# Substitutions in a minibinder against a DUF4325 domain-containing protein

The target was a DUF4325 domain-containing protein from Bacteroidota.

Target sequence: MKDILLLRKKFGNVTGLRHCSVSDKSGEDFYHEFLNEEFKKSFEKGNVLVVDLDGNRGYSPSFIDESFGNLVYDFNLQNVSKYLEIKSDTFKFWEASIKDVTLPLWEIRRQNKNLPKKTKSHKAWWRFIDNKFEEKVWIECNKQ

Starting minibinder: MTERERAEEEDLEEYQRELERIYARWFRLRRRHPGDLDAGAAEDRAHQRAVERYERKLAAYRQ

A model of the two together, with the target as the first chain:
């Protein structure tokens, strides 16, 4: 069974860049405001989450990389590959590039414990560890 | 099809081709420099400029 997340309905027609510190509606924002929780809900139910990227002006590549890369860091590649599907008919490019580049590169990052950068404080978010979901603030914003 | 509608379609097609070129360059840089998340910053800014240019064209059609 599939659940659907319409990015344009949540984040609008024009999105930002990688981090909250450099733009509004960043990939960091999208991940923490919508994607983390929606993916956790679908994964927990055994449903595939389809993230639909169509209907807006397109995306900066760093927005996409940060948004979907964080999923791999928090849920690992095996689970993300099984429970995430990307729909992007206008720019088919995103279906392949997310699967073949972003996700594998962030798995390497996860295995090396190379923490994602957080440029803003976020509410607690989900990880999947030892076959359990755990919610907390995993990474503090570094304001130095 | 009116002259305005043709111009709008041509602008959209040109915009999409420009985005595809930007995306392909970013993708290539990301693969070449997998540990460097700042690789491709110029491509992010090119995307922003492309969006701004296209939005200005759309605003002009609404006068």
């Amino acid at each position: 069974m599939k659940d659907i997340l319409l990015l344009r309905k949540k984040f609008g027609n024009v999105t930002g860049l990688r981090h909250c510190s450099v733009s509004d509606k960043s990939g960091e924002d999208f991940y923490h405001e919508f994607l983390n929780e929606e993916f956790k809900k679908s994964f927990e139910k055994g449903n595939v989450l389809v993230v639909d990227l169509d209907g807006n002006r397109g995306y900066s590549p760093s927005f996409i990389d940060e948004s979907f890369g964080n999923l791999v860091y928090d849920f690992n590649l095996q689970n993300v590959s099984k429970y995430l599907e990307i729909k992007s008919d206008t720019f088919k490019f995103w279906e392949a590039s997310i699967k073949d580049v972003t996700l594998p590169l962030w798995e390497i990052r996860r295995q090396n414990k190379n923490l994602p950068k957080k440029t803003k404080s976020h509410k607690a978010w989900w990880r999947f560890i030892d076959n359990k979901f755990e919610e907390k603030v995993w990474i503090e914003c570094n304001k130095q | 099809m009116t002259e305005r509608e043709r111009a709008e379609e041509e602008d959209l097609e040109e915009y999409q081709r420009e985005l595809e070129r930007i995306y392909a360059r970013w993708f290539r840089l990301r693969r070449r420099h997998p540990g460097d998340l700042d690789a491709g910053a110029a491509e992010d800014r090119a995307h922003q400029r492309a969006v701004e240019r296209y939005e200005r064209k759309l605003a002009a059609y609404r006068q």

All structures and binding outcomes were predictions drawn from modelled interfaces, not measurements.

## 1. R30Q

R30Q, in binder helix 1, diminished predicted binding relative to the starting design, which remained the baseline. Arg30 had formed a salt bridge with target Asp65 and rested against Val101 and Leu105. The shorter, neutral glutamine only grazed target Arg18 and Leu105, so the lost contacts probably outweighed any relief of repulsion from Arg18.

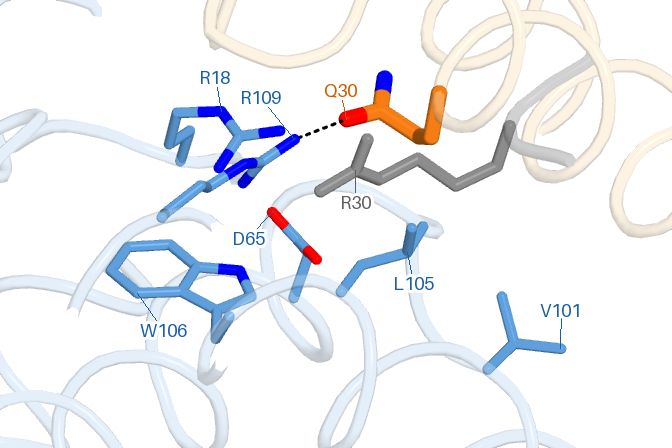
R30Q, with the old side chain in gray, the new in orange and target residues, including Arg18, Asp65 and Leu105, in blue. Only one of the repeated predictions is pictured each time, with dashes for its possible hydrogen bonds; some don't hold up in repeat predictions, and the text doesn't count them.

## 2. W26N+Q48Y

The predicted effect of W26N+Q48Y was unfavorable for binding, and neither substitution was kept. In helix 1, Asn26 retained tryptophan's contact with target Pro61 but not with Asp65. In helix 2, Tyr48 still touched target Leu17 and added hydrogen bonds to the backbone of Thr15 and Gly16, perhaps too little to offset losing the large indole ring.

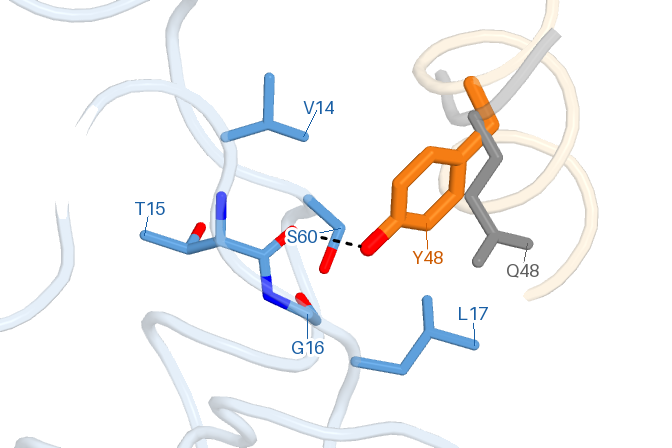
Q48Y beside target Thr15, Gly16 and Leu17.

## 3. W26K+R30Q

The W26K+R30Q variant was predicted to associate far less readily than the baseline and was discarded. It could not be placed reliably on the target. Because R30Q alone had cost less, replacing the aromatic Trp26 with a flexible, charged lysine probably added to the damage.

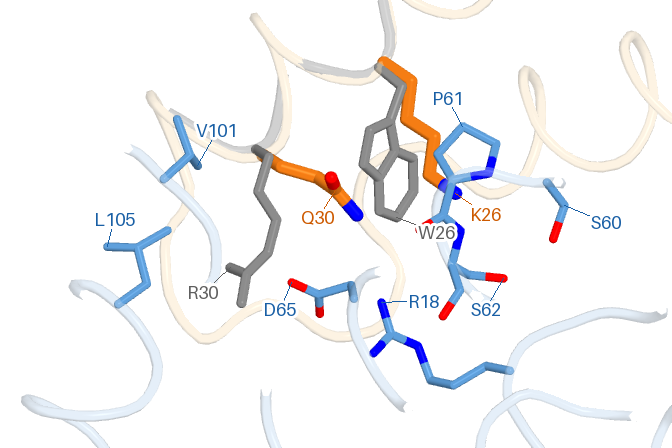
W26K+R30Q laid onto the earlier design's pose, near target Arg18, Pro61 and Asp65.

## 4. P34I+L58F

The P34I+L58F variant looked like a far worse binder in the model and was dropped. Ile34, in the binder's loop, touched target Leu105 as proline had, while position 58 in helix 2 still only brushed target Arg57. Contacts elsewhere with target Val101 and Val14 disappeared, but these small changes did not explain so large a decline.

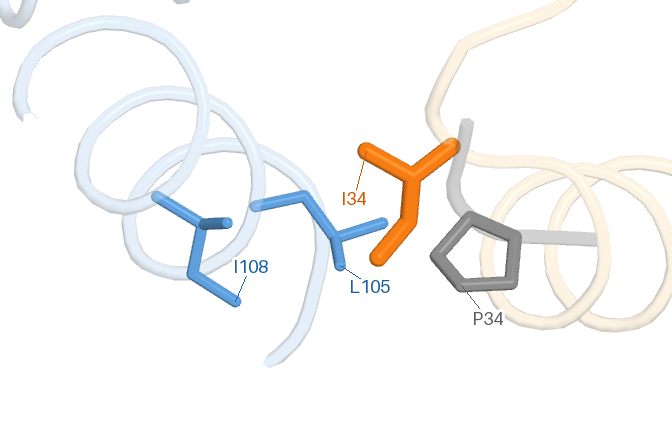
P34I beside target Leu105 and Ile108.

## 5. D44W+Q48M

Predicted affinity decreased sharply following D44W+Q48M, leaving the baseline unchanged. Both original helix 2 residues had lain against target Leu17, and Asp44 had hydrogen-bonded to the backbone and side chain of target Ser62. No dependable binding geometry emerged. Tryptophan may have been too bulky for this polar site, although its effect was not isolated.

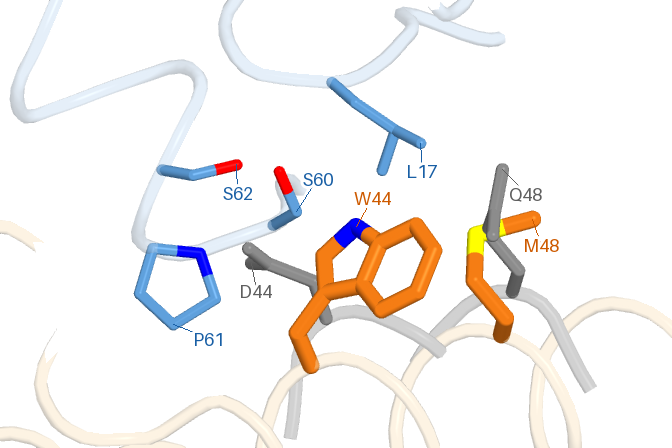
D44W+Q48M with target Leu17, Ser60, Pro61 and Ser62.

## 6. W26V+Q48Y

In brief, W26V+Q48Y was far worse for predicted binding and was not retained. Val26 touched target Pro61 but lost Asp65, while Tyr48 hydrogen-bonded to the backbone of target Thr15. Since variant 2 also carried Q48Y, valine appeared an even poorer replacement than asparagine, suggesting that hydrophobicity alone could not stand in for tryptophan's broad ring.

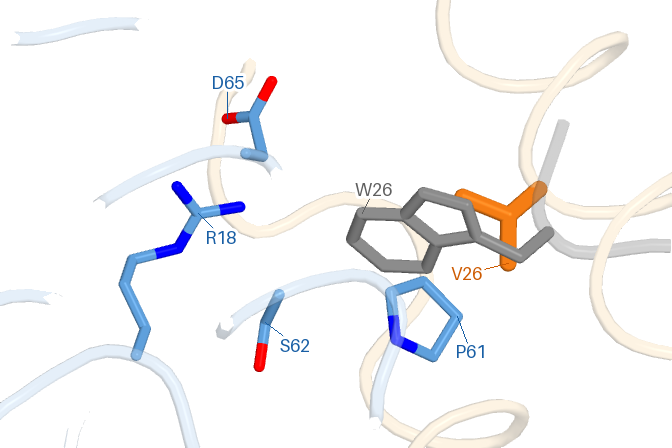
W26V beside target Pro61, Ser62 and Asp65.

## 7. R30K

When R30K was examined, predicted binding was diminished, so arginine stayed. Lysine kept a positive charge near target Arg18 but lost the salt bridge to Asp65 and the packing against Val101 and Leu105. Together with R30Q, this suggested that arginine's reach and guanidinium group mattered more than charge alone.

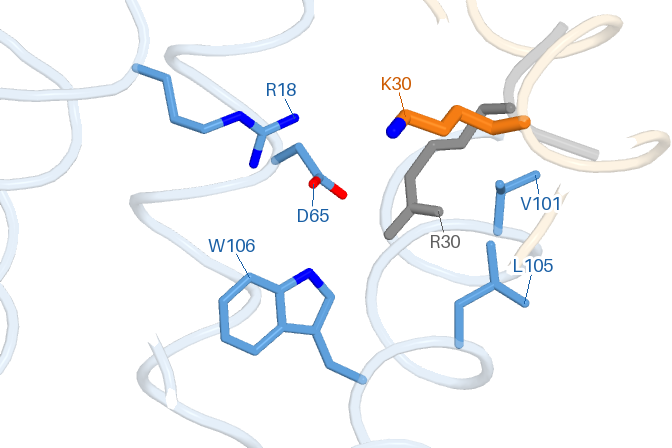
R30K near target Arg18, Asp65, Val101 and Leu105.

## 8. Y23W

The computed effect of Y23W, in helix 1, was unfavorable for binding, and it was set aside. Tryptophan preserved tyrosine's hydrogen bond to the backbone of target Tyr59 and exchanged contact with Phe91 for Ser60, Ile64 and Ser97. However, binder Glu20, Arg30 and Pro34 each lost packing, so the larger ring may have unsettled the surrounding interface.

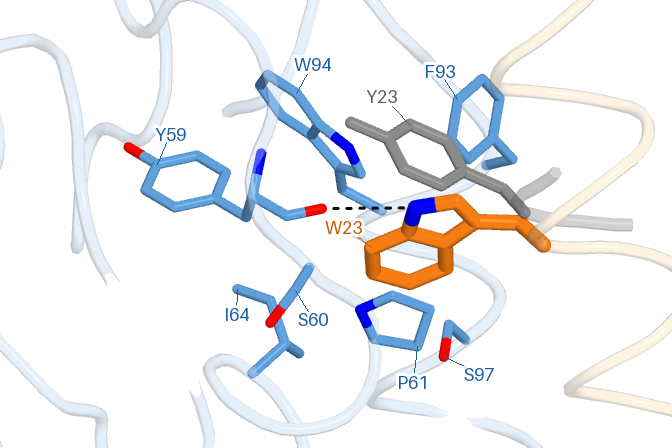
Y23W among target Tyr59, Pro61, Ile64, Phe93 and Trp94.

## 9. L37Y+D44Q

The L37Y+D44Q variant was expected to associate less readily than the baseline and was not adopted. In the binder's loop, leucine's packing against target Arg18 gave way to a hydrogen bond from the Tyr37 backbone. Gln44 made no lasting contact, and losing aspartate's bonds to target Ser62 plausibly contributed, as did reduced packing on Val101 and Leu105.

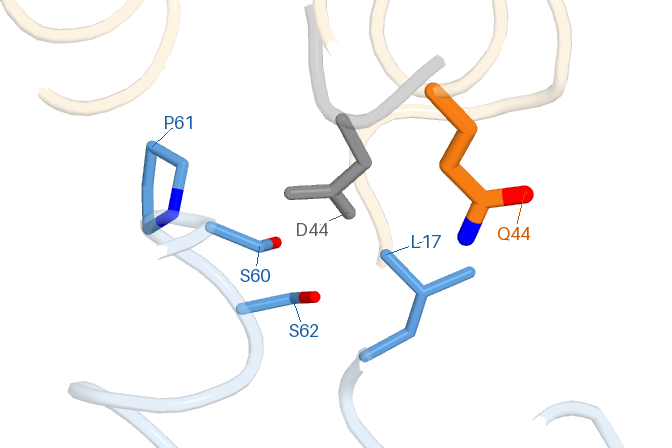
D44Q near target Leu17, Ser60 and Ser62.

## 10. D44V+Y54Q

As modelled, D44V+Y54Q looked like a much poorer binder and was rejected. Valine's side chain could not hydrogen-bond to target Ser62 and only skimmed that region. Further along helix 2, Gln54 lost tyrosine's packing against target Arg57. Either loss could have driven the decline.

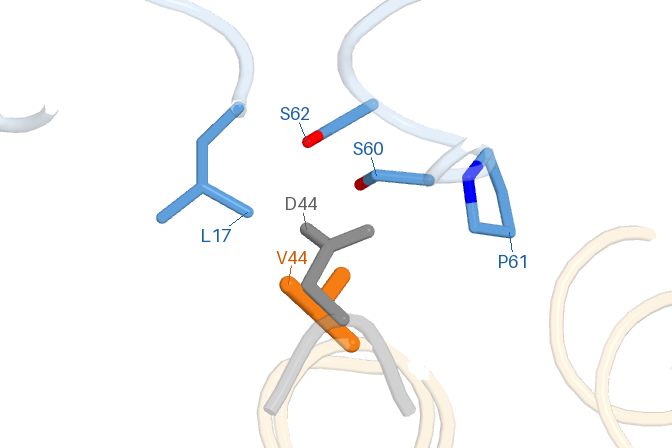
D44V beside target Leu17, Ser60 and Ser62.

## 11. W26L+P34M

Following W26L+P34M, computed affinity fell steeply, and the baseline stood. Met34 preserved the loop's contact with target Leu105. Leu26, like asparagine and valine before it, reached target Pro61 but not Asp65. This recurring loss pointed to a need for tryptophan's size, although position 26 was never changed alone.

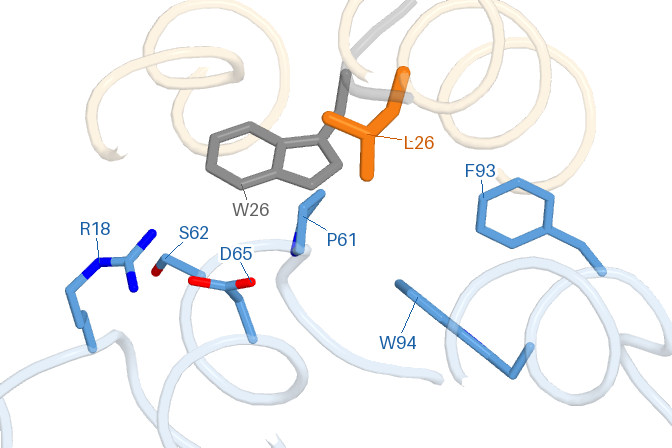
W26L near target Pro61, Ser62 and Asp65.

## 12. Q16V+D44F

Put simply, predicted binding with Q16V+D44F was far worse, and both substitutions were dropped. Gln16, in helix 1, had touched target Phe91, but the variant's placement was too uncertain to assign new contacts. As with D44W, an aromatic ring may have fitted poorly beside target Ser62, though Val16 could also have contributed.

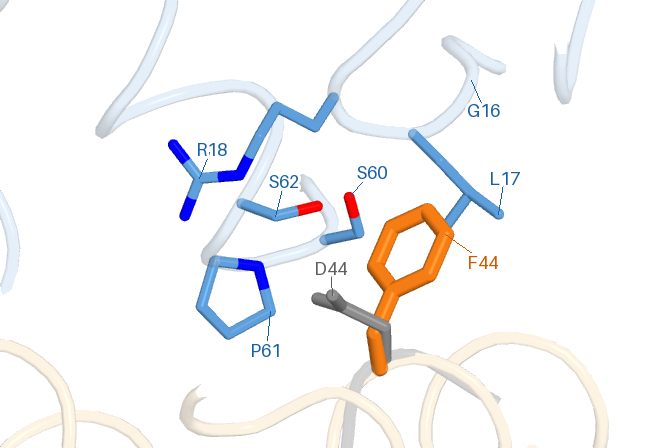
D44F laid onto the earlier design's pose, near target Leu17, Ser60 and Ser62.

## 13. E20L+Y23S

When E20L+Y23S was examined, predicted binding was enhanced, and this helix 1 variant became the baseline. Glu20 had touched only target Phe91, whereas leucine lay against Phe91, Phe93 and Trp94. Ser23 kept only target Pro61 and Phe93 among tyrosine's partners. Binder Gln16 took over from Tyr15 in hydrogen-bonding to the backbone of target Arg57, and binder Ala24 met target Phe93, although Arg30 lost its salt bridge.

Leucine probably suited the aromatic patch better than a carboxylate, and the small serine may have let the helix settle against it. Neither substitution was tested separately.

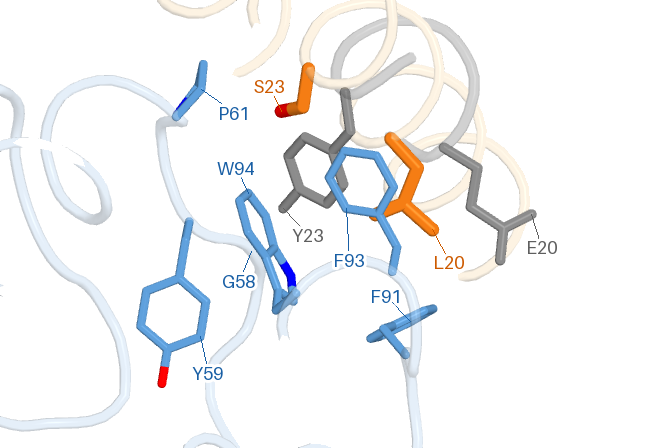
E20L+Y23S beside target Pro61, Phe91, Phe93 and Trp94.

## 14. S23N

The predicted effect of S23N on the new baseline was strongly unfavorable for binding, so serine remained. Asparagine added contact with target Trp94, but binder Leu20 lost its own contact with that ring, and binder Gln16 and Tyr54 lost interactions with target Arg57. Despite hydrogen bonds gained elsewhere, the larger side chain may have disturbed the fit around Leu20.

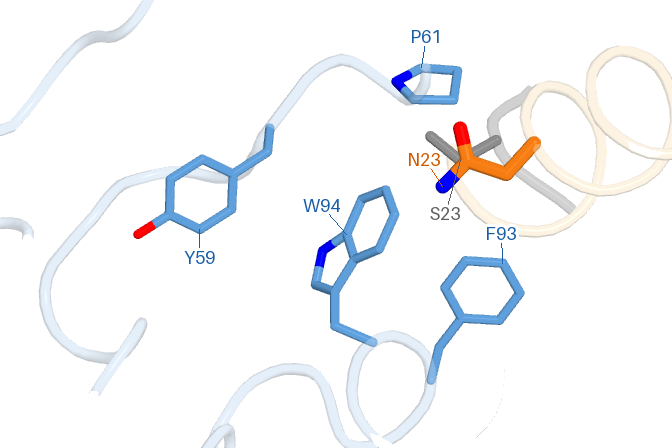
S23N beside target Pro61, Phe93 and Trp94.

## 15. F27N

The F27N variant was predicted to associate much less readily than the baseline and was discarded. In helix 1, Phe27 had nestled among target Pro61, Phe93, Trp94, Ser97 and Val101. Asparagine kept the Val101 contact and hydrogen-bonded to Ser97, apparently a poor exchange for a ring covering this largely nonpolar surface.

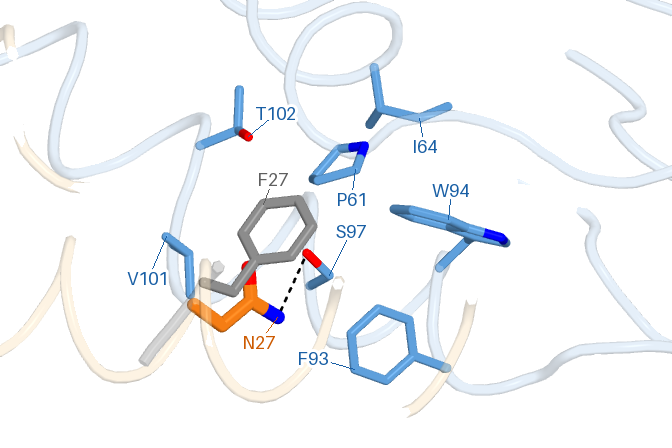
F27N among target Pro61, Phe93, Trp94, Ser97 and Val101.

## 16. Y15H

In the model, the Y15H variant looked like a better binder than the baseline, and the substitution was kept. Both tyrosine and histidine at this helix 1 position only grazed target Arg57. The neighbouring Gln16 gained a hydrogen bond to the backbone of target Asn56, so the benefit may have been indirect.

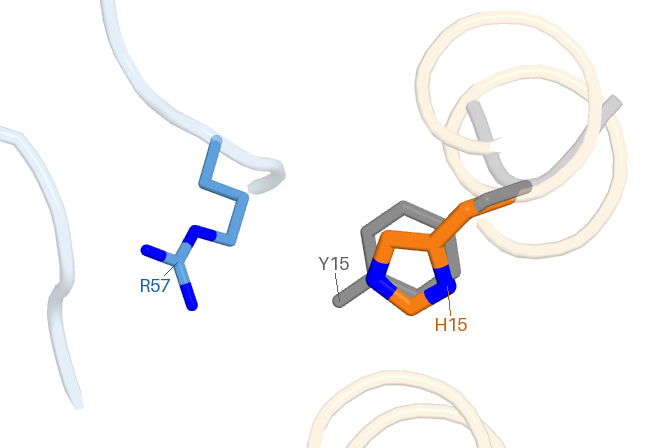
Y15H beside target Arg57.

## The best design and the target's preferences

The best design carried Y15H+E20L+Y23S. Its interface was modelled with confidence, and its predicted binding was far better than that of the starting design.

Final sequence: MTERERAEEEDLEEHQRELLRISARWFRLRRRHPGDLDAGAAEDRAHQRAVERYERKLAAYRQ

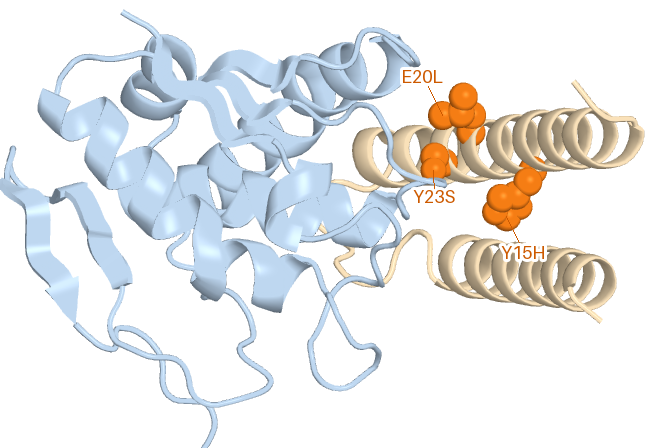
The final complex, with the target in pale blue, the binder in pale orange and the Y15H+E20L+Y23S side chains as orange spheres.

The predictions favored nonpolar coverage of target Pro61, Phe91, Phe93 and Trp94 by binder helix 1. This meant leucine at position 20 paired with a small serine at 23, phenylalanine at 27, and tryptophan at 26 extending to target Asp65. At the polar edge, they favored histidine at 15 beside Gln16, which hydrogen-bonded to the backbone of target Asn56 and Arg57. Binder Tyr54 and Glu55 met that same arginine through packing and a salt bridge, respectively.

The predictions argued against asparagine at binder position 23 or 27, tryptophan at 23 in the starting design, and smaller side chains at 26. They also favored retaining Arg30 and Asp44, although neither was a prominent contact in the final complex, and the evidence for Trp26 and Asp44 came only from paired substitutions.